# Fitting a nanobody to a stress-response A/B barrel protein

The starting design is a 119-residue nanobody that sits against strands and helices of a stress-response A/B barrel domain-containing protein from Bacillales.

Target sequence: MIQRTVLVKFAETTTEEQLQEVVTRFKALESHLKGIVDLQAGLNFAEKSKEYQVVLMVRFENRAALDAYVENAEHQAVAAYIRENGRVDSIGVDIEI

Starting nanobody: QWQLVESGGGLVQAGGSLRLSCTASGFTFSDHDFGWYRQTAGNEREWVAFIIVSGKTYYADSVKGRFTISRDNAKNTVYLQMNSLKPEDTAVYYCAAIEVKSWTSEPYWGQGTPVTVSS

Predicted starting complex, target first:
Amino acid sequence: MIQRTVLVKFAETTTEEQLQEVVTRFKALESHLKGIVDLQAGLNFAEKSKEYQVVLMVRFENRAALDAYVENAEHQAVAAYIRENGRVDSIGVDIEI
Amino acid sequence: QWQLVESGGGLVQAGGSLRLSCTASGFTFSDHDFGWYRQTAGNEREWVAFIIVSGKTYYADSVKGRFTISRDNAKNTVYLQMNSLKPEDTAVYYCAAIEVKSWTSEPYWGQGTPVTVSS
């Protein structure tokens, strides 16, 4: 299985309502994707890393499921929403478990 | 084979203006978001301004109203117009390109262009 975790930093002008909408849209992906074992998203409340306001987590059955996710139109629509609402940085990691 | 080449940095007096340029090659310009970042000695790079593929822009609070980011897809170039410069704006300025379809790849970084604002 493959676990992808992404920390997303938004501009100071991005509102908490917009951040919550990102979380809501990302969670909605689970019903549209095959090969997803688990999917989570939330707002970061840790003080040292609070500049990365949103955390996105997704676990895939295998590499093929990850590759399909990258190309998936529903996922790309969520990514576009994130970009249109003030994303200025992200840190992503992929691990095999 | 990719490149980001920054230019336009230099020495300027407080209240002055500079225009930074970042010319990209070796990748599809229109598939990338671009940002300007700056770094002072002993500190981490901080984001300054960001422009996404649709042309929407974002600014750090410290530069809002003074700096303007823009992109010219025909010239594969991103600009940072810096007005009303302050000594606090002294830093090395970096251009960054982020592929819009990838979340886990590192940004492409330019070499940096130094800006010094004297009082």

Numbering is sequential along each chain, without an antibody scheme. The binder's CDR2 and nearby framework cover the target around Glu84 and Val88, CDR1 pairs with target Arg87, and CDR3 reaches between helix and sheet. All structures and shifts in binding here come from computation, not measurement.

## Mutant 1

Binder Phe50 rests on target Val88, binder Tyr58 hydrogen-bonds to the target backbone at Glu84 and Gly86, and binder Ile98 grazes target Arg87. Are tyrosine in place of Phe50, arginine in place of Tyr58 and valine in place of Ile98 an upgrade or a downgrade?

A large predicted downgrade from the start, with no reliable binding pose. Added polarity near target Val88 and Ala11 may be responsible, but the changes cannot be separated.

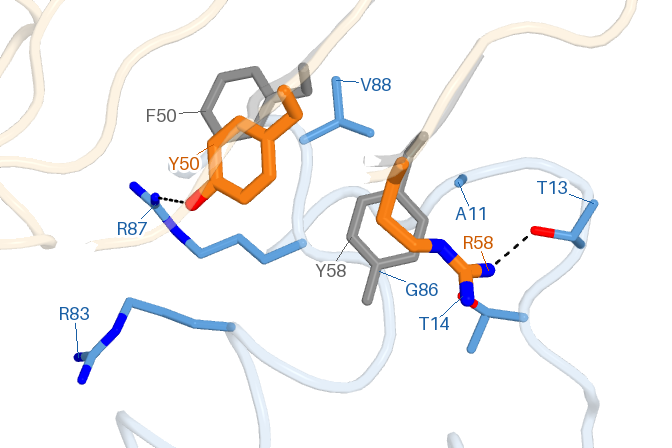
Arginine in place of Tyr58 and tyrosine in place of Phe50 (old side chains gray, new orange), with target residues including Ala11, Gly86 and Val88 in blue. Dashes in these pictures mark polar contacts in a single prediction; the description keeps to bonds found in a majority of the models.

## Mutant 2

Binder Ile52 touches target Glu84, binder Tyr59 brushes target Glu12, and binder Trp103 nestles among target Val6, Leu56, Ala79 and Ile82. Are arginine in place of Ile52, lysine in place of Tyr59 and glutamine in place of Trp103 harmful or helpful?

Very harmful to predicted binding. No convincing complex emerges, perhaps partly because glutamine fills a hydrophobic pocket poorly.

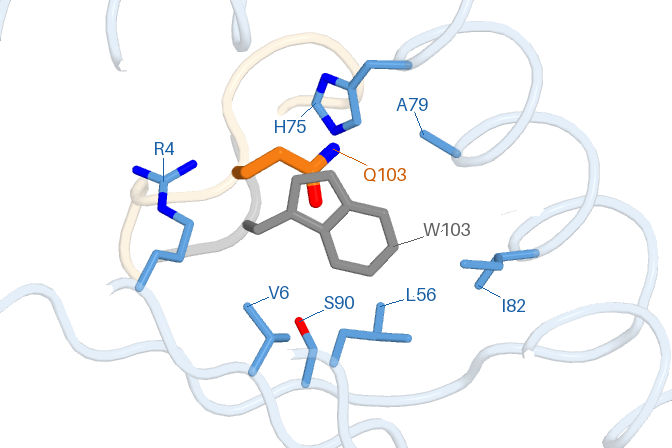
Glutamine in place of Trp103, overlaid on the earlier pose, near target Val6, Leu56, Ala79 and Ile82.

## Mutant 3

Binder Lys56 hydrogen-bonds to the backbone of target Glu84. With tyrosine in place of Lys56, should the mutant bind better or worse than the current lead?

About the same, by prediction, so the starting design stays. Tyrosine only skims Glu84, though new CDR3 contacts with target Arg87 and Ser90 may compensate.

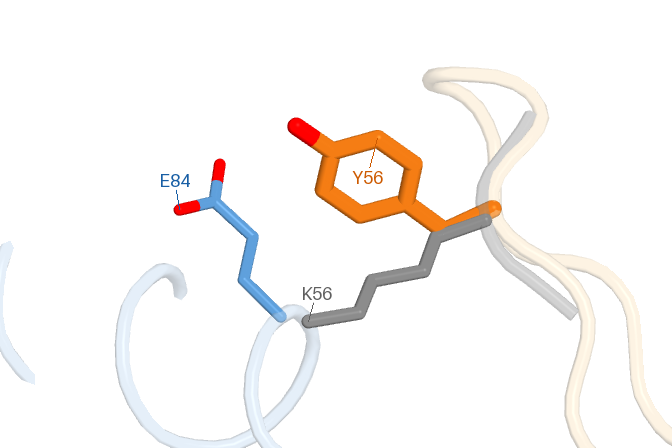
Tyrosine in place of Lys56, beside target Glu84.

## Mutant 4

Besides its hydrogen bonds, binder Tyr58 lies against target Ala11 and Gly86, while binder Glu99 has no steady partner. Do phenylalanine in place of Tyr58 and proline in place of Glu99 help, hurt or make no difference?

They help predicted binding, and this becomes the current lead. Phe58 gives up the hydrogen bonds but covers target Ala11, Asn85 and Gly86. Pro99 makes no lasting contact, though it may stiffen CDR3. Either could explain the gain.

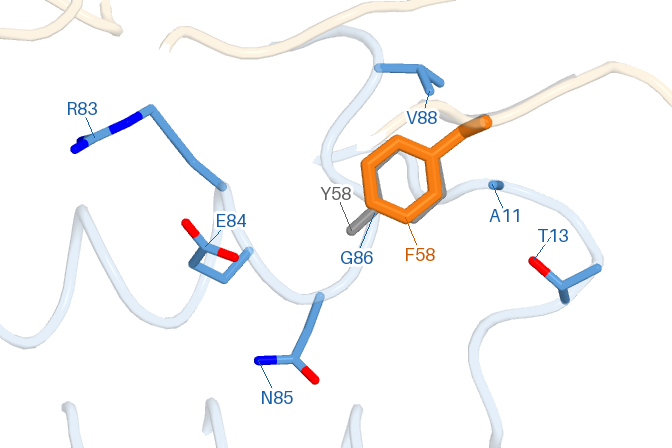
Phenylalanine in place of Tyr58, near target Ala11, Asn85 and Gly86.

## Mutant 5

Binder Lys56 still bonds to the backbone of target Glu84. How does predicted affinity respond to histidine in place of Lys56?

It falls. Histidine hardly reaches Glu84, and binder Val100 loses its backbone hydrogen bond to target Arg83. Tyrosine shed the Glu84 bond without penalty, so that loss alone does not explain the drop.

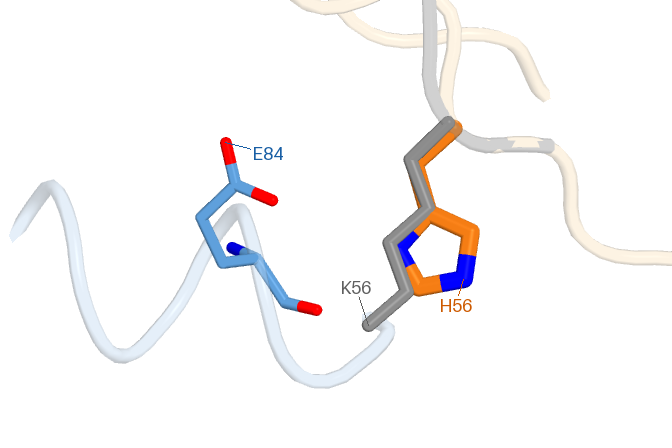
Histidine in place of Lys56, beside target Glu84.

## Mutant 6

Binder Phe50 leans on target Val88. What does isoleucine in place of Phe50 do to binding?

It strengthens predicted binding and is carried forward. Ile50 keeps the Val88 contact, while binder Trp103 gains contacts with target Val8, Arg87 and Ser90. The smaller side chain may let the nanobody settle differently, outweighing the lost bonds from binder Asp33 to target Arg87 and binder Val100 to target Arg83.

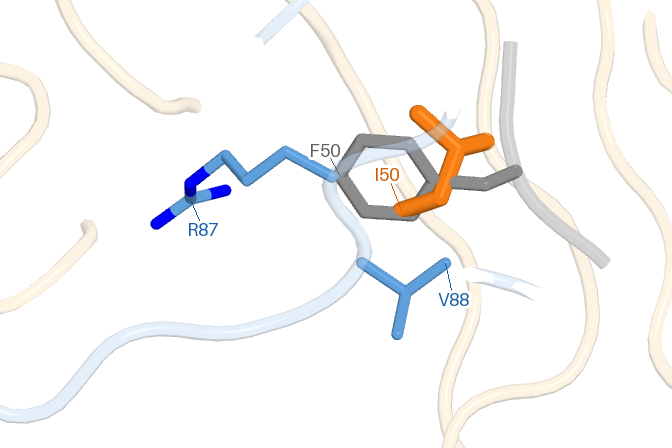
Isoleucine in place of Phe50, near target Arg87 and Val88.

## Mutant 7

Binder Phe58 covers target Asn85 and Gly86, and binder Trp103 fills the hydrophobic pocket. Is a mutant with threonine in place of Phe58 and phenylalanine in place of Trp103 an upgrade or a downgrade?

A predicted downgrade. Thr58 makes only glancing contact, and Phe103 stays in the pocket but misses target Val8 and Leu56. Reduced packing at either site could be the cause.

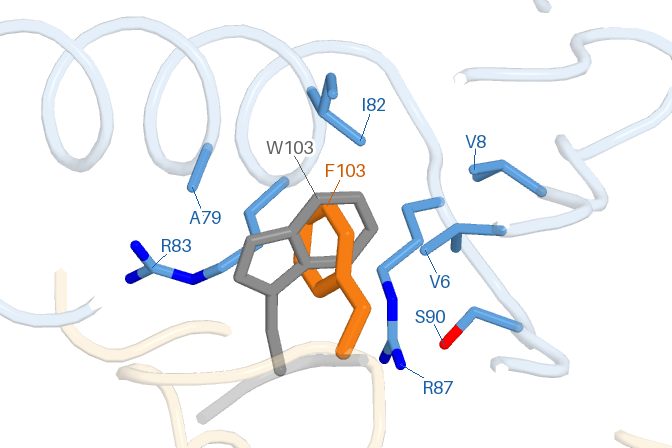
Phenylalanine in place of Trp103, among target Val6, Val8, Ala79 and Ile82.

## Mutant 8

In the current lead, binder Asp33 and Lys101 form salt bridges with target Arg83 and Glu71, respectively. Are threonine in place of Asp33 and phenylalanine in place of Lys101 harmful or helpful?

Severely harmful in the prediction, which finds no dependable pose. Both charges are gone, and leaving the target's arginines without an acidic partner is one plausible cause.

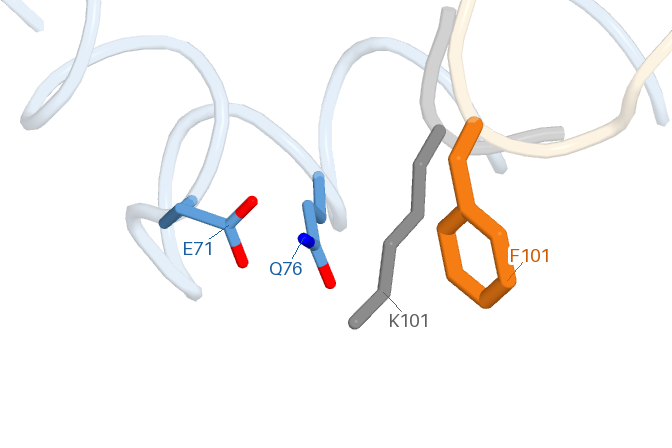
Phenylalanine in place of Lys101, near target Glu71 and Gln76.

## Mutant 9

Binder Lys101 pairs with target Glu71. Would someone ordering the mutant with aspartate in place of Lys101 expect better or worse binding than the current lead's?

Worse, as predicted binding drops. Asp101 just brushes target Val70, and binder Trp103 loses touch with target Val8 and Leu56. A negative charge near Glu71 probably repels and shifts the loop.

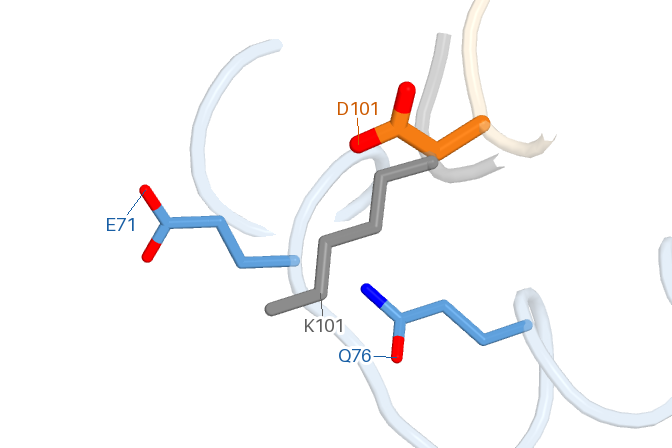
Aspartate in place of Lys101, near target Glu71 and Gln76.

## Mutant 10

Binder Ile52 and Lys56 meet target Glu84, while binder Phe58 meets target Asn85 and Gly86. How do tryptophan in place of Ile52, asparagine in place of Lys56 and leucine in place of Phe58 rate?

They hurt predicted binding badly. Trp52 adds contact with target Arg83, but Asn56 loses the backbone hydrogen bond and Leu58 holds only Gly86. Redistributing so much bulk may spoil the fit of CDR2.

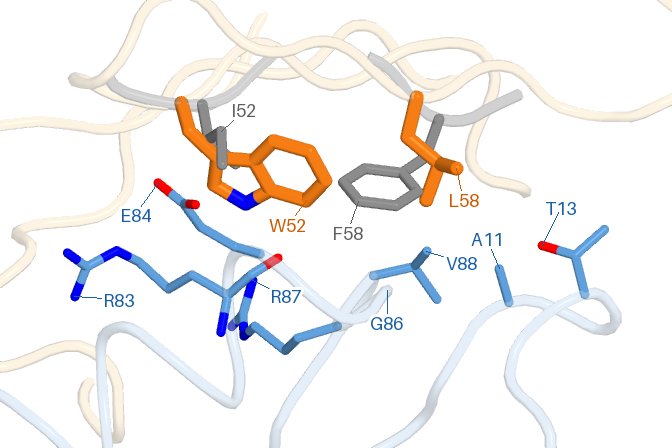
Leucine in place of Phe58 and tryptophan in place of Ile52, near target Arg83, Glu84 and Gly86.

## Mutant 11

Binder Ile50, Lys101 and Trp103 engage the target's Val88, Glu71 and pocket, respectively. What happens to predicted affinity with phenylalanine in place of Ile50, valine in place of Lys101 and phenylalanine in place of Trp103?

It falls. Phe50 still meets Val88, Val101 finds no steady partner, and Phe103 falls short of target Val8 and Leu56. Undoing the earlier gain at position 50 likely contributes.

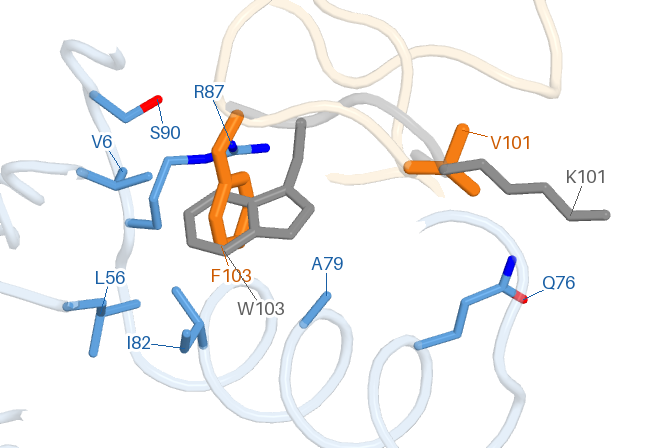
Phenylalanine in place of Trp103 and valine in place of Lys101, near target Val6, Gln76, Ala79 and Ile82.

## Mutant 12

Binder Ile98 scarcely reaches target Arg87, binder Val100 rests on target Arg83, and binder Trp103 occupies the pocket. What do leucine in place of Ile98, methionine in place of Val100 and phenylalanine in place of Trp103 do to binding?

They strengthen it in the model, and this becomes the current lead. Leu98 lies against Arg87, Met100 lies against Arg83 with a backbone hydrogen bond, and Phe103 touches both, plus target Ala79 and Ile82. Binder Asp33 now bridges both arginines. Enclosing them more closely may explain the gain, though no single change can be credited.

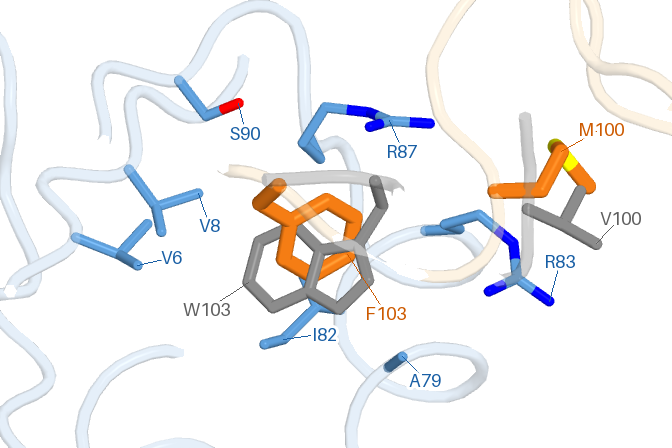
Phenylalanine in place of Trp103 and methionine in place of Val100, near target Ala79, Ile82, Arg83 and Arg87.

## Mutant 13

Binder Lys101 now contacts target Gln76 as well as Glu71. Is glutamine in place of Lys101 an upgrade or a downgrade?

Neither: it is a predicted sideways move and is not kept. Gln101 loses the salt bridge but hydrogen-bonds to Gln76, suggesting that the positive charge is dispensable.

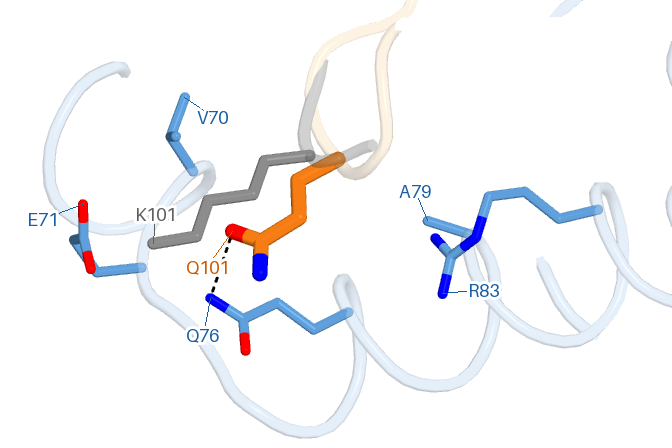
Glutamine in place of Lys101, near target Glu71 and Gln76.

## Mutant 14

Binder Asp33 pairs with target Arg83 and Arg87, binder Ser54 grazes target Glu84, and binder Leu98 flanks Arg87. Are phenylalanine in place of Asp33, phenylalanine in place of Ser54 and lysine in place of Leu98 harmful or helpful?

Very harmful to the modelled complex, which has no trustworthy pose. Removing an acid and adding a positive charge beside the arginines probably creates repulsion, and the bulky rings may also interfere.

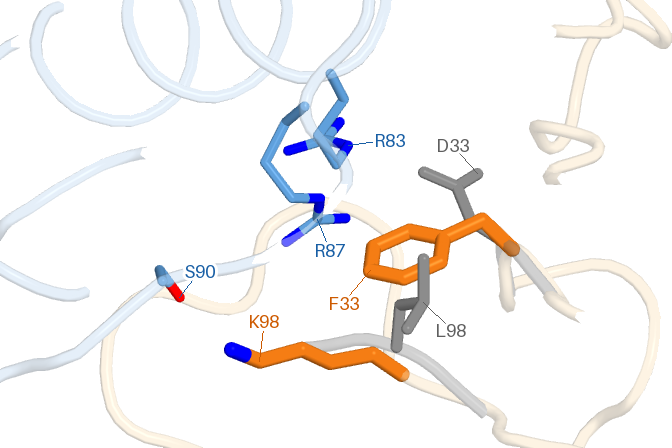
Phenylalanine in place of Asp33 and lysine in place of Leu98, overlaid on the earlier pose, near target Arg83, Arg87 and Ser90.

## Mutant 15

Binder Lys101 still engages target Glu71 and Gln76. With threonine in place of Lys101, is binding expected to be better or worse than the current lead's?

About the same in the prediction, so lysine stays. Thr101 sits against target Gln76 and Ala79, which may offset the missing salt bridge.

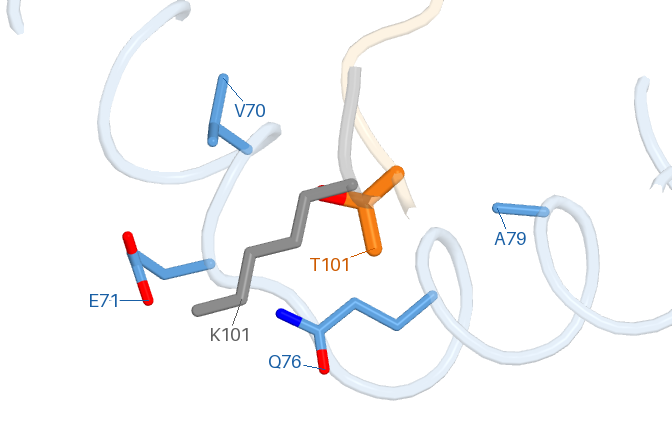
Threonine in place of Lys101, near target Glu71, Gln76 and Ala79.

## Mutant 16

Binder Ile52 touches target Glu84, and the backbone of binder Pro99 hydrogen-bonds to target Arg87. Do threonine in place of Ile52 and glutamate in place of Pro99 help, hurt or make no difference?

They are predicted to be neutral, and neither is kept. Glu99 preserves the backbone bond and Thr52 hydrogen-bonds to Glu84. However, binder Asp33 now sits near that like-charged residue and CDR3 loses hydrogen bonds to target Arg4, so gains and losses may cancel.

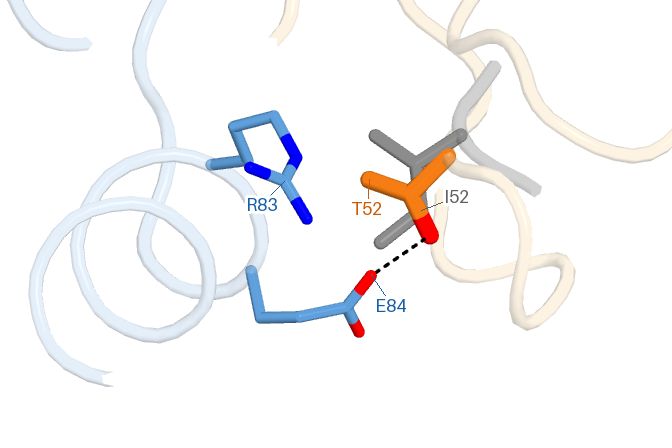
Threonine in place of Ile52, near target Arg83 and Glu84.

## What does this target want from a binder?

The best design is mutant 12, predicted to bind far better than the start, with a confidently modelled interface. Its accumulated changes are Ile50, Phe58, Leu98, Pro99, Met100 and Phe103.

Final sequence: QWQLVESGGGLVQAGGSLRLSCTASGFTFSDHDFGWYRQTAGNEREWVAIIIVSGKTFYADSVKGRFTISRDNAKNTVYLQMNSLKPEDTAVYYCAALPMKSFTSEPYWGQGTPVTVSS

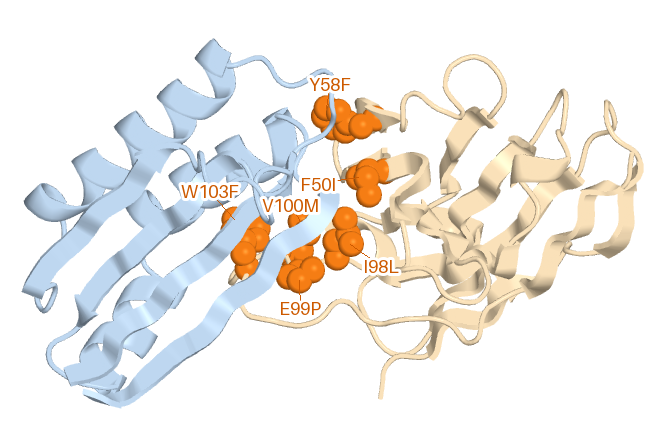
The final complex, with the target pale blue, the binder pale orange and side chains that differ from the start as orange spheres.

The predictions favor surrounding target Arg83 and Arg87 with an acid at binder position 33 and hydrophobic side chains at 98 and 100. They favor an aromatic ring at 103 against target Ala79 and Ile82, although phenylalanine came out ahead only alongside Leu98 and Met100. They also prefer isoleucine to phenylalanine at 50, where it joins binder Tyr37 and Trp47 around target Val88, and an aromatic ring at 58 over target Gly86.

Binder position 101 tolerates lysine, glutamine or threonine, but the predictions disfavor aspartate there and histidine at 56. They also argue against removing Asp33, putting a positive charge at 58 or 98, or placing glutamine at 103, though those warnings rest on mutants with several changes at once.